# Nanobody substitutions against a Flavobacterium DUF4352 domain-containing protein

Target sequence: MYNSVFFHTVLLFLGAISGQLSTQLQSDIATAKTTLNPQVLEIKKQITGGGTIDLIDATTNRIDGICSFDKNILQTGRAFVLDQISIGYAKDAATGKEGSLKYNIAAPAPLLNALFIINQNGREVLRMPVADLHNIAAGQNVNDQYTQLKSLCYLVDDKSITLQLKFAPGVVMDDTTDKHYVYLRLNGLQTSIKAS

Starting nanobody sequence: QLQLVESGGGLVQAGGSMRLSCAASGTFDFLIMGWHRQAPGKQRELVAKIILGKPEYDDSVKGRFTISRDNTKNTVYLQMNSLKVEDTAVYYCAAILRENPRYEYWGQGTQVTVSS

Structure prediction before any mutation:
Amino acid sequence: MYNSVFFHTVLLFLGAISGQLSTQLQSDIATAKTTLNPQVLEIKKQITGGGTIDLIDATTNRIDGICSFDKNILQTGRAFVLDQISIGYAKDAATGKEGSLKYNIAAPAPLLNALFIINQNGREVLRMPVADLHNIAAGQNVNDQYTQLKSLCYLVDDKSITLQLKFAPGVVMDDTTDKHYVYLRLNGLQTSIKAS
Amino acid sequence: QLQLVESGGGLVQAGGSMRLSCAASGTFDFLIMGWHRQAPGKQRELVAKIILGKPEYDDSVKGRFTISRDNTKNTVYLQMNSLKVEDTAVYYCAAILRENPRYEYWGQGTQVTVSS
């Protein structure tokens, strides 16, 4: 969860990278018209058992309790800085279970060996094995499920984002009868326009 | 564990110069390194910092103070020129590590006294 040191760190960080933000957000930061709010950006998604999987795209719809992203961009003024990521796993015999599963079981080896990759506008934001982001602390303290990153990551507003799971070439999940589901959480602070 | 030790403080006449040093106990991956100060009866305030290799300064010290870093010695410096009586304070080195952006490390401080 957020604390005063983290809030201040992120403010200073946003100042240092402000040239990469939208013109509107740069102006809002320079004139003290922005706030930072704790935010978890999340996606619960049924996935295929192999290949390269995009967790969001231009057709993605925000659905409370399932997906925080509307399409594959952050709206103007809504830049996001994160330091923690979690990937949960669930399986079920049926499709359409994204919102009703516990995401508290061990991911199978093919998924653990996959890479989680974030790109934005030609910049590789993050590349990590799913195994480093999958913590099986189900039913316990939620903070134990997050991996603390070795660096702050940031997503600017108004530019396309890719969030990918990339399985090793030719590798597929062994279980073909159940449906596979992942639960991605990005924990950080998001900018917004101050209420005047 | 990261430890920060300040040195270089002392007494100086107004208009003079002084260089503060902050030595880190080892090699760490810093997100932010900087200097704060606390004058008697006032709140601690940020003076200067380096983030992503970029120095930034409080308006009250711009043009007079310079922050720099020597990665080979794990040391950050604050060069203070054209010192004023109002610069009198305890100066603290502070750092935030990339691996733990939610925690700020502090030194014990070094006194700077500027006499008229």

The site on the target, a DUF4352 domain-containing protein from Flavobacterium, combined a largely hydrophobic helical stretch from Val5 to Ile17, a strand carrying Asp83, and a loop from Gln148 to Leu152. Residues were numbered sequentially along each chain, without an antibody numbering scheme.

Nothing was measured experimentally; all structures and binding effects were computed predictions. In each round a script made substitutions in the baseline, the best design up to that point.

## CDR3 and the target loop

Round 1 put asparagine in place of binder Arg98, which, according to the prediction, made the binder better at holding the target. Arginine had rested against target Ser151 and hydrogen-bonded to it, while asparagine kept the contact without the bond. A compact, neutral side chain may have suited this loop better, though the contacts alone did not explain the gain. Asn98 entered the baseline.

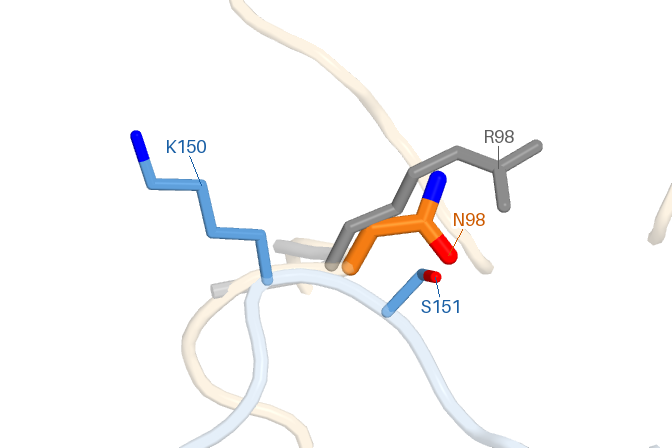
Asparagine (new side chain, orange) in place of binder Arg98 (old side chain, gray), with target Lys150 and Ser151 (blue). Only one of the repeated predictions is pictured each time, with dashes for its possible hydrogen bonds; the text follows the consensus of the predictions, so the two can differ.

Round 2 tried proline in place of binder Asn98, and modelled binding dropped sharply. Asparagine had touched target Ser151, but the variant could not be placed reliably on the target. Proline restricts the backbone and lacks an amide hydrogen, so it may have disturbed the shape of CDR3. Asn98 stayed.

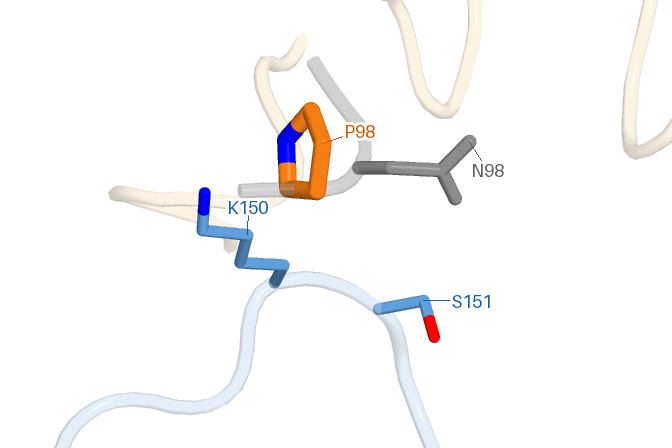
Proline in place of binder Asn98, with target Lys150 and Ser151.

## CDR2 and the target helix

Round 3, phenylalanine in place of binder Leu52, gave a large loss of predicted affinity. Leucine had lain against target Phe13 and Ala16, and no dependable binding geometry emerged for its replacement. Both side chains are hydrophobic, which suggested that the ring's size or shape was the difficulty. The baseline kept Leu52.

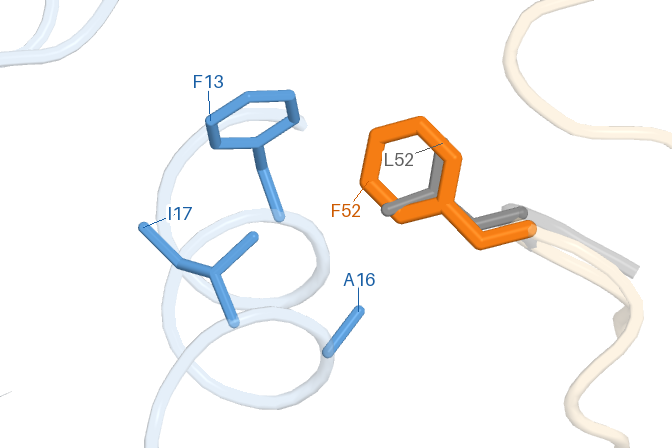
Phenylalanine in place of binder Leu52, with target Phe13, Ala16 and Ile17.

## CDR1 and CDR3 between helix and loop

The round 4 variant, with valine in place of binder Ile96 and glutamine in place of Asn98, was predicted to bind more strongly. Valine only grazed target Thr9, where isoleucine had made fuller contact, and glutamine stayed against target Ser151. Elsewhere, binder Lys54 gained a hydrogen bond to the backbone of target Ala16, perhaps through a small shift in how the nanobody sat. Neither substitution could be credited alone, and both were carried forward.

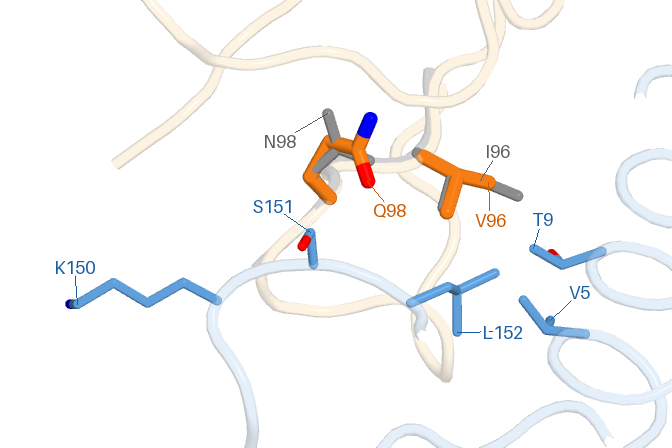
Valine in place of binder Ile96 and glutamine in place of Asn98, with target Val5, Thr9 and Lys150 to Leu152.

Round 5 put glutamine in place of binder Leu31 and tryptophan in place of Glu99, leaving the binder much worse at holding the target in the prediction. Leu31 had contacted target Phe13 and Leu152, while Glu99 had lain against target Lys150, their backbones joined by a hydrogen bond. The variant's placement was uncertain. A polar amide in a hydrophobic contact, a bulky ring beside the loop, or both could have been responsible. Neither was kept.

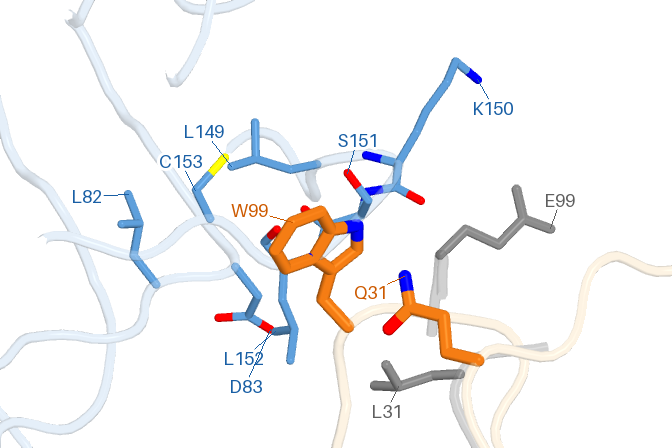
Glutamine in place of binder Leu31 and tryptophan in place of Glu99, laid onto the earlier design's pose, with target Asp83, Lys150 and Leu152 among the residues drawn.

Round 6 tried arginine in place of binder Gln98, and computed binding fell steeply. Both residues touched target Ser151, so the contacts offered no explanation. The result did agree with round 1, and a long, positive side chain may have been unfavorable near target Lys150. Gln98 remained.

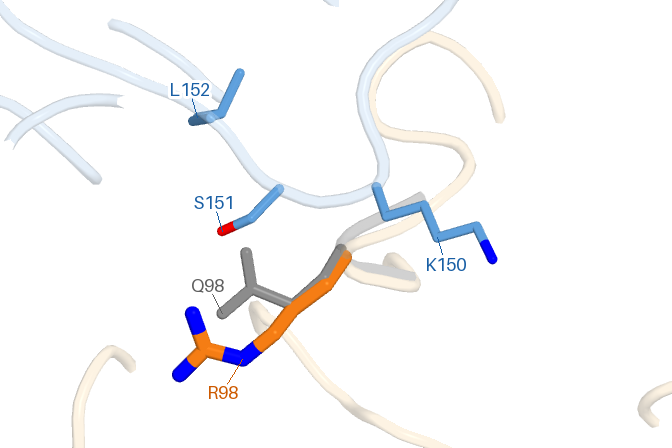
Arginine in place of binder Gln98, with target Lys150, Ser151 and Leu152.

## The helix face and target Asp83

Round 7, leucine in place of binder Ile51, brought a loss of predicted affinity. Isoleucine had reached target Leu12, Phe13 and Ala16. Leucine no longer reached Ala16, and the hydrogen bond from binder Lys54 to that residue's backbone also disappeared. Moving the side-chain branch outward by one carbon apparently changed how CDR2 fitted the helix. Ile51 was retained.

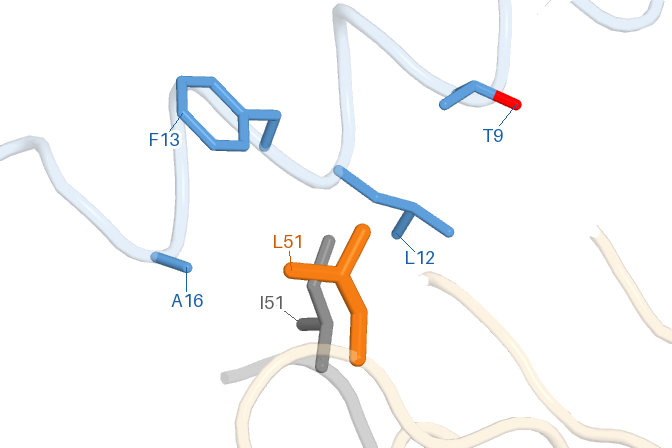
Leucine in place of binder Ile51, with target Thr9, Leu12, Phe13 and Ala16.

The round 8 variant, with asparagine in place of binder Ile32 and phenylalanine in place of Arg102, was expected to bind far less strongly. Ile32 had contacted target Thr9 and Leu12. Arg102 had lain against target Tyr2 and Phe6, hydrogen-bonded through its backbone to Asn3, and formed a salt bridge with Asp83. No trustworthy complex emerged for the variant. Because a hydrophobic side chain and a charge were removed together, their effects could not be separated, and both substitutions were dropped.

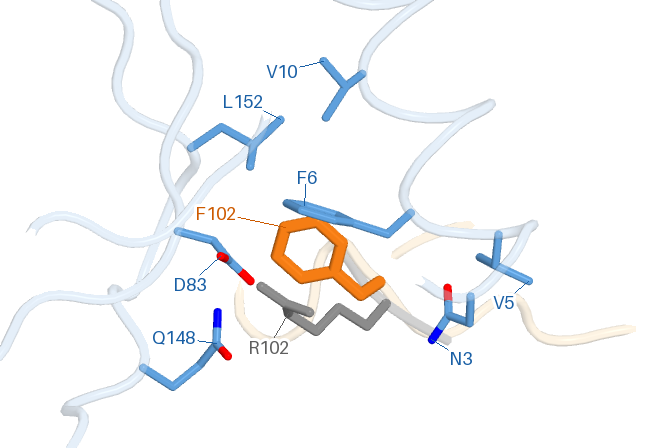
Phenylalanine in place of binder Arg102, laid onto the earlier design's pose, with target residues including Asn3, Phe6 and Asp83.

Round 9 put phenylalanine in place of binder Arg102 alone, and the predicted hold on the target was much worse. The variant again lacked a reliable placement, so this substitution was damaging even with Ile32 intact. Phenylalanine could in principle pack against target Phe6 but could not pair with the negative charge of Asp83, making the lost salt bridge a likely cause. Arg102 stayed.

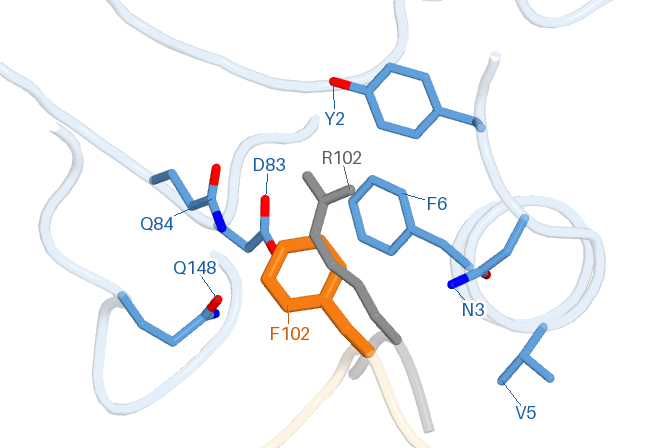
Phenylalanine in place of binder Arg102, laid onto the earlier design's pose, with target residues including Tyr2, Asn3, Phe6 and Asp83.

## CDR2 and CDR3 across the site

Round 10 tried tyrosine in place of binder Leu52 and glutamate in place of Val96; modelled binding dropped heavily. Leu52 had contacted target Phe13 and Ala16, and Val96 had just brushed Thr9, but the new contacts could not be assigned with confidence. The ring at position 52 recalled round 3, although a charge beside the mostly nonpolar helix could also have been costly. The baseline was unchanged.

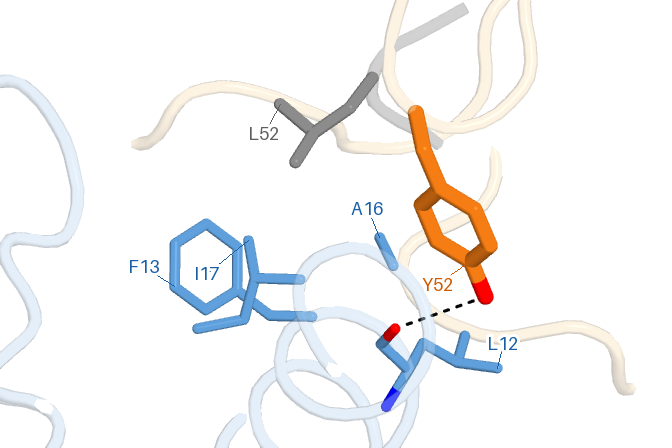
Tyrosine in place of binder Leu52, with target Leu12, Phe13, Ala16 and Ile17.

Round 11, alanine in place of binder Leu52 and proline in place of Gln98, produced a large loss of predicted affinity. The old residues had met the target helix at Phe13 and Ala16 and the loop at Ser151, respectively, whereas the variant found no well-defined position. Alanine may have been too short to replace leucine's packing, but proline had already been harmful alone. Neither was adopted.

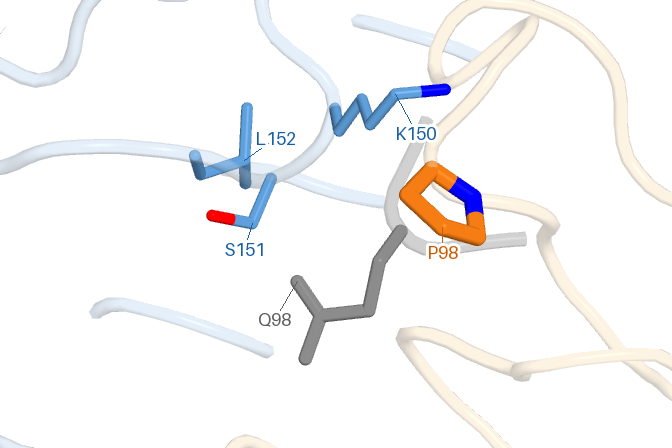
Proline in place of binder Gln98, with target Lys150, Ser151 and Leu152.

The round 12 variant, with threonine in place of binder Pro55 and aspartate in place of Gln98, was predicted to bind less strongly. Position 55 had no consistent target contact with either residue, and aspartate touched target Ser151 as glutamine had. Binder Glu99, however, lost its packing against target Lys150. Adjacent negative charges may have shifted CDR3, or removing proline may have loosened CDR2. The baseline stood.

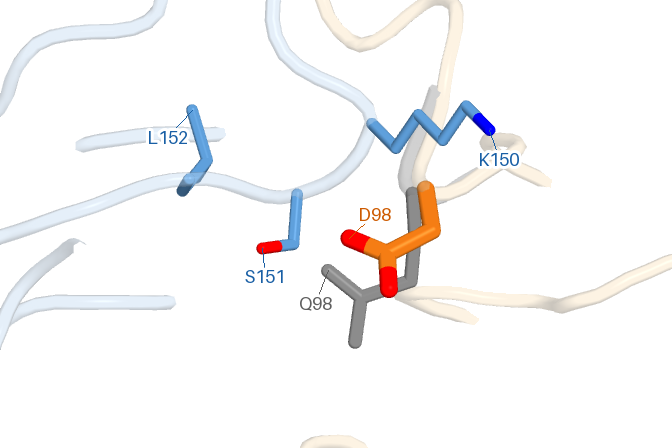
Aspartate in place of binder Gln98, with target Lys150, Ser151 and Leu152.

Round 13 put phenylalanine in place of binder Glu56 and asparagine in place of Gln98, which by the prediction made the binder far better at holding the target. Glu56 had made no lasting contact, whereas phenylalanine lay against target Leu12 and Gly15. Glycine has no side chain and can leave room on a helix for a flat ring. Position 98 still touched target Ser151. The added hydrophobic packing was a plausible source of the gain, but no variant isolated it. Both substitutions joined the baseline.

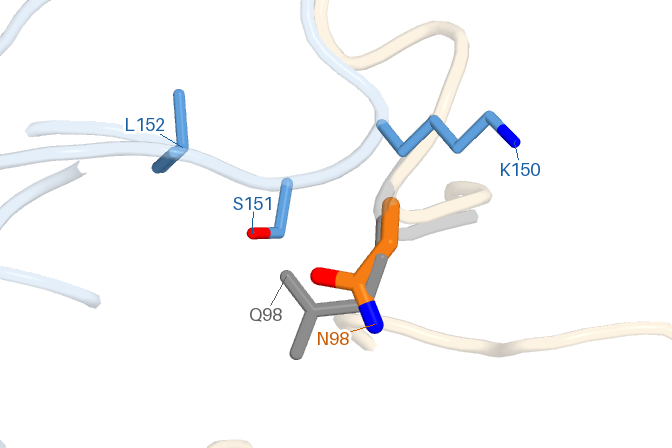
Asparagine in place of binder Gln98, with target Lys150, Ser151 and Leu152.

Round 14 tried aspartate in place of binder Leu52, and computed binding fell. Leucine's contacts with target Phe13 and Ala16 vanished, and aspartate made no stable ones of its own. Binder Lys54 also stopped packing against Ala16, although binder Ile32 picked up contact with target Leu12. A short, charged side chain seemed poorly matched to this hydrophobic patch. Leu52 was kept.

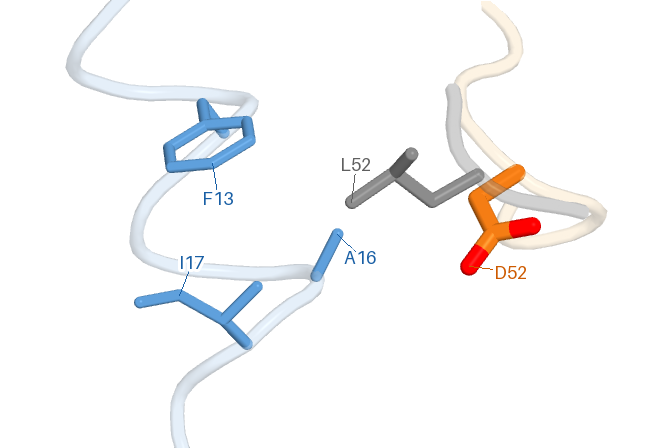
Aspartate in place of binder Leu52, with target Phe13, Ala16 and Ile17.

Round 15, proline in place of binder Asn98 and glutamine in place of Glu104, gave a loss of predicted affinity. Asparagine had sat against target Ser151, while proline only skimmed Leu149 to Leu152. Position 104 kept its contact with target Val5, and binder Leu31 lost contact with target Thr9. Round 2 made proline the likelier cause, though glutamine's effect was not separated. Neither was carried forward.

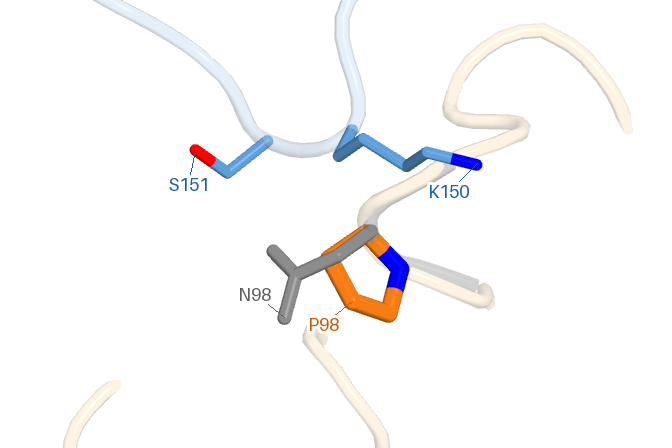
Proline in place of binder Asn98, with target Lys150 and Ser151.

## The whole interface

The best design overall was the round 13 variant, with phenylalanine in place of the starting Glu56, valine in place of Ile96 and asparagine in place of Arg98. Its predicted binding was far better than that of the start, and its interface was modelled with confidence.

Final nanobody sequence: QLQLVESGGGLVQAGGSMRLSCAASGTFDFLIMGWHRQAPGKQRELVAKIILGKPFYDDSVKGRFTISRDNTKNTVYLQMNSLKVEDTAVYYCAAVLNENPRYEYWGQGTQVTVSS

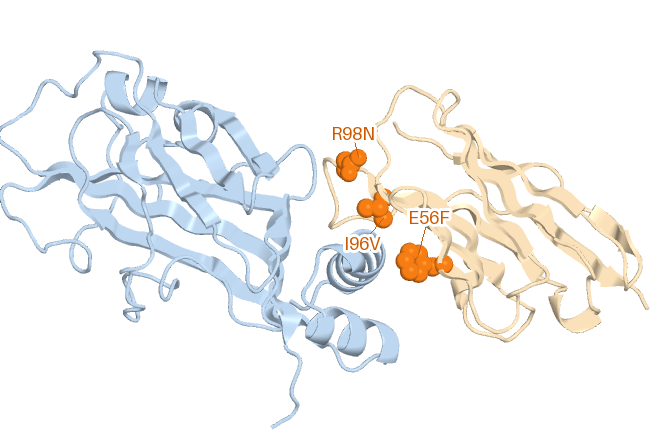
The final complex, with the target pale blue, the binder pale orange and side chains that differ from the start as orange spheres.

The predictions favored a binder that covered the target helix with well-fitted hydrophobic side chains: Ile51 against target Leu12 and Phe13, Leu52 against Phe13 and Ala16, and Phe56 over Leu12 and Gly15. Binder Leu31 and Ile32 met target Thr9, while binder Lys49 and Lys54 hydrogen-bonded to target His8 and the Ala16 backbone, respectively.

In CDR3, they favored a positive Arg102 opposite target Asp83 and a neutral amide at position 98 beside target Ser151. The best design also kept binder Glu99 paired backbone to backbone with target Lys150, and binder Pro101, which was never varied, against target Phe6, Asp83 and Leu152.

The binder substitutions most clearly disfavored were phenylalanine at 52 or 102 and arginine or proline at 98, with smaller predicted losses for leucine at 51 and aspartate at 52. The other losing substitutions were tried only in pairs, so the case for avoiding each of them was weaker.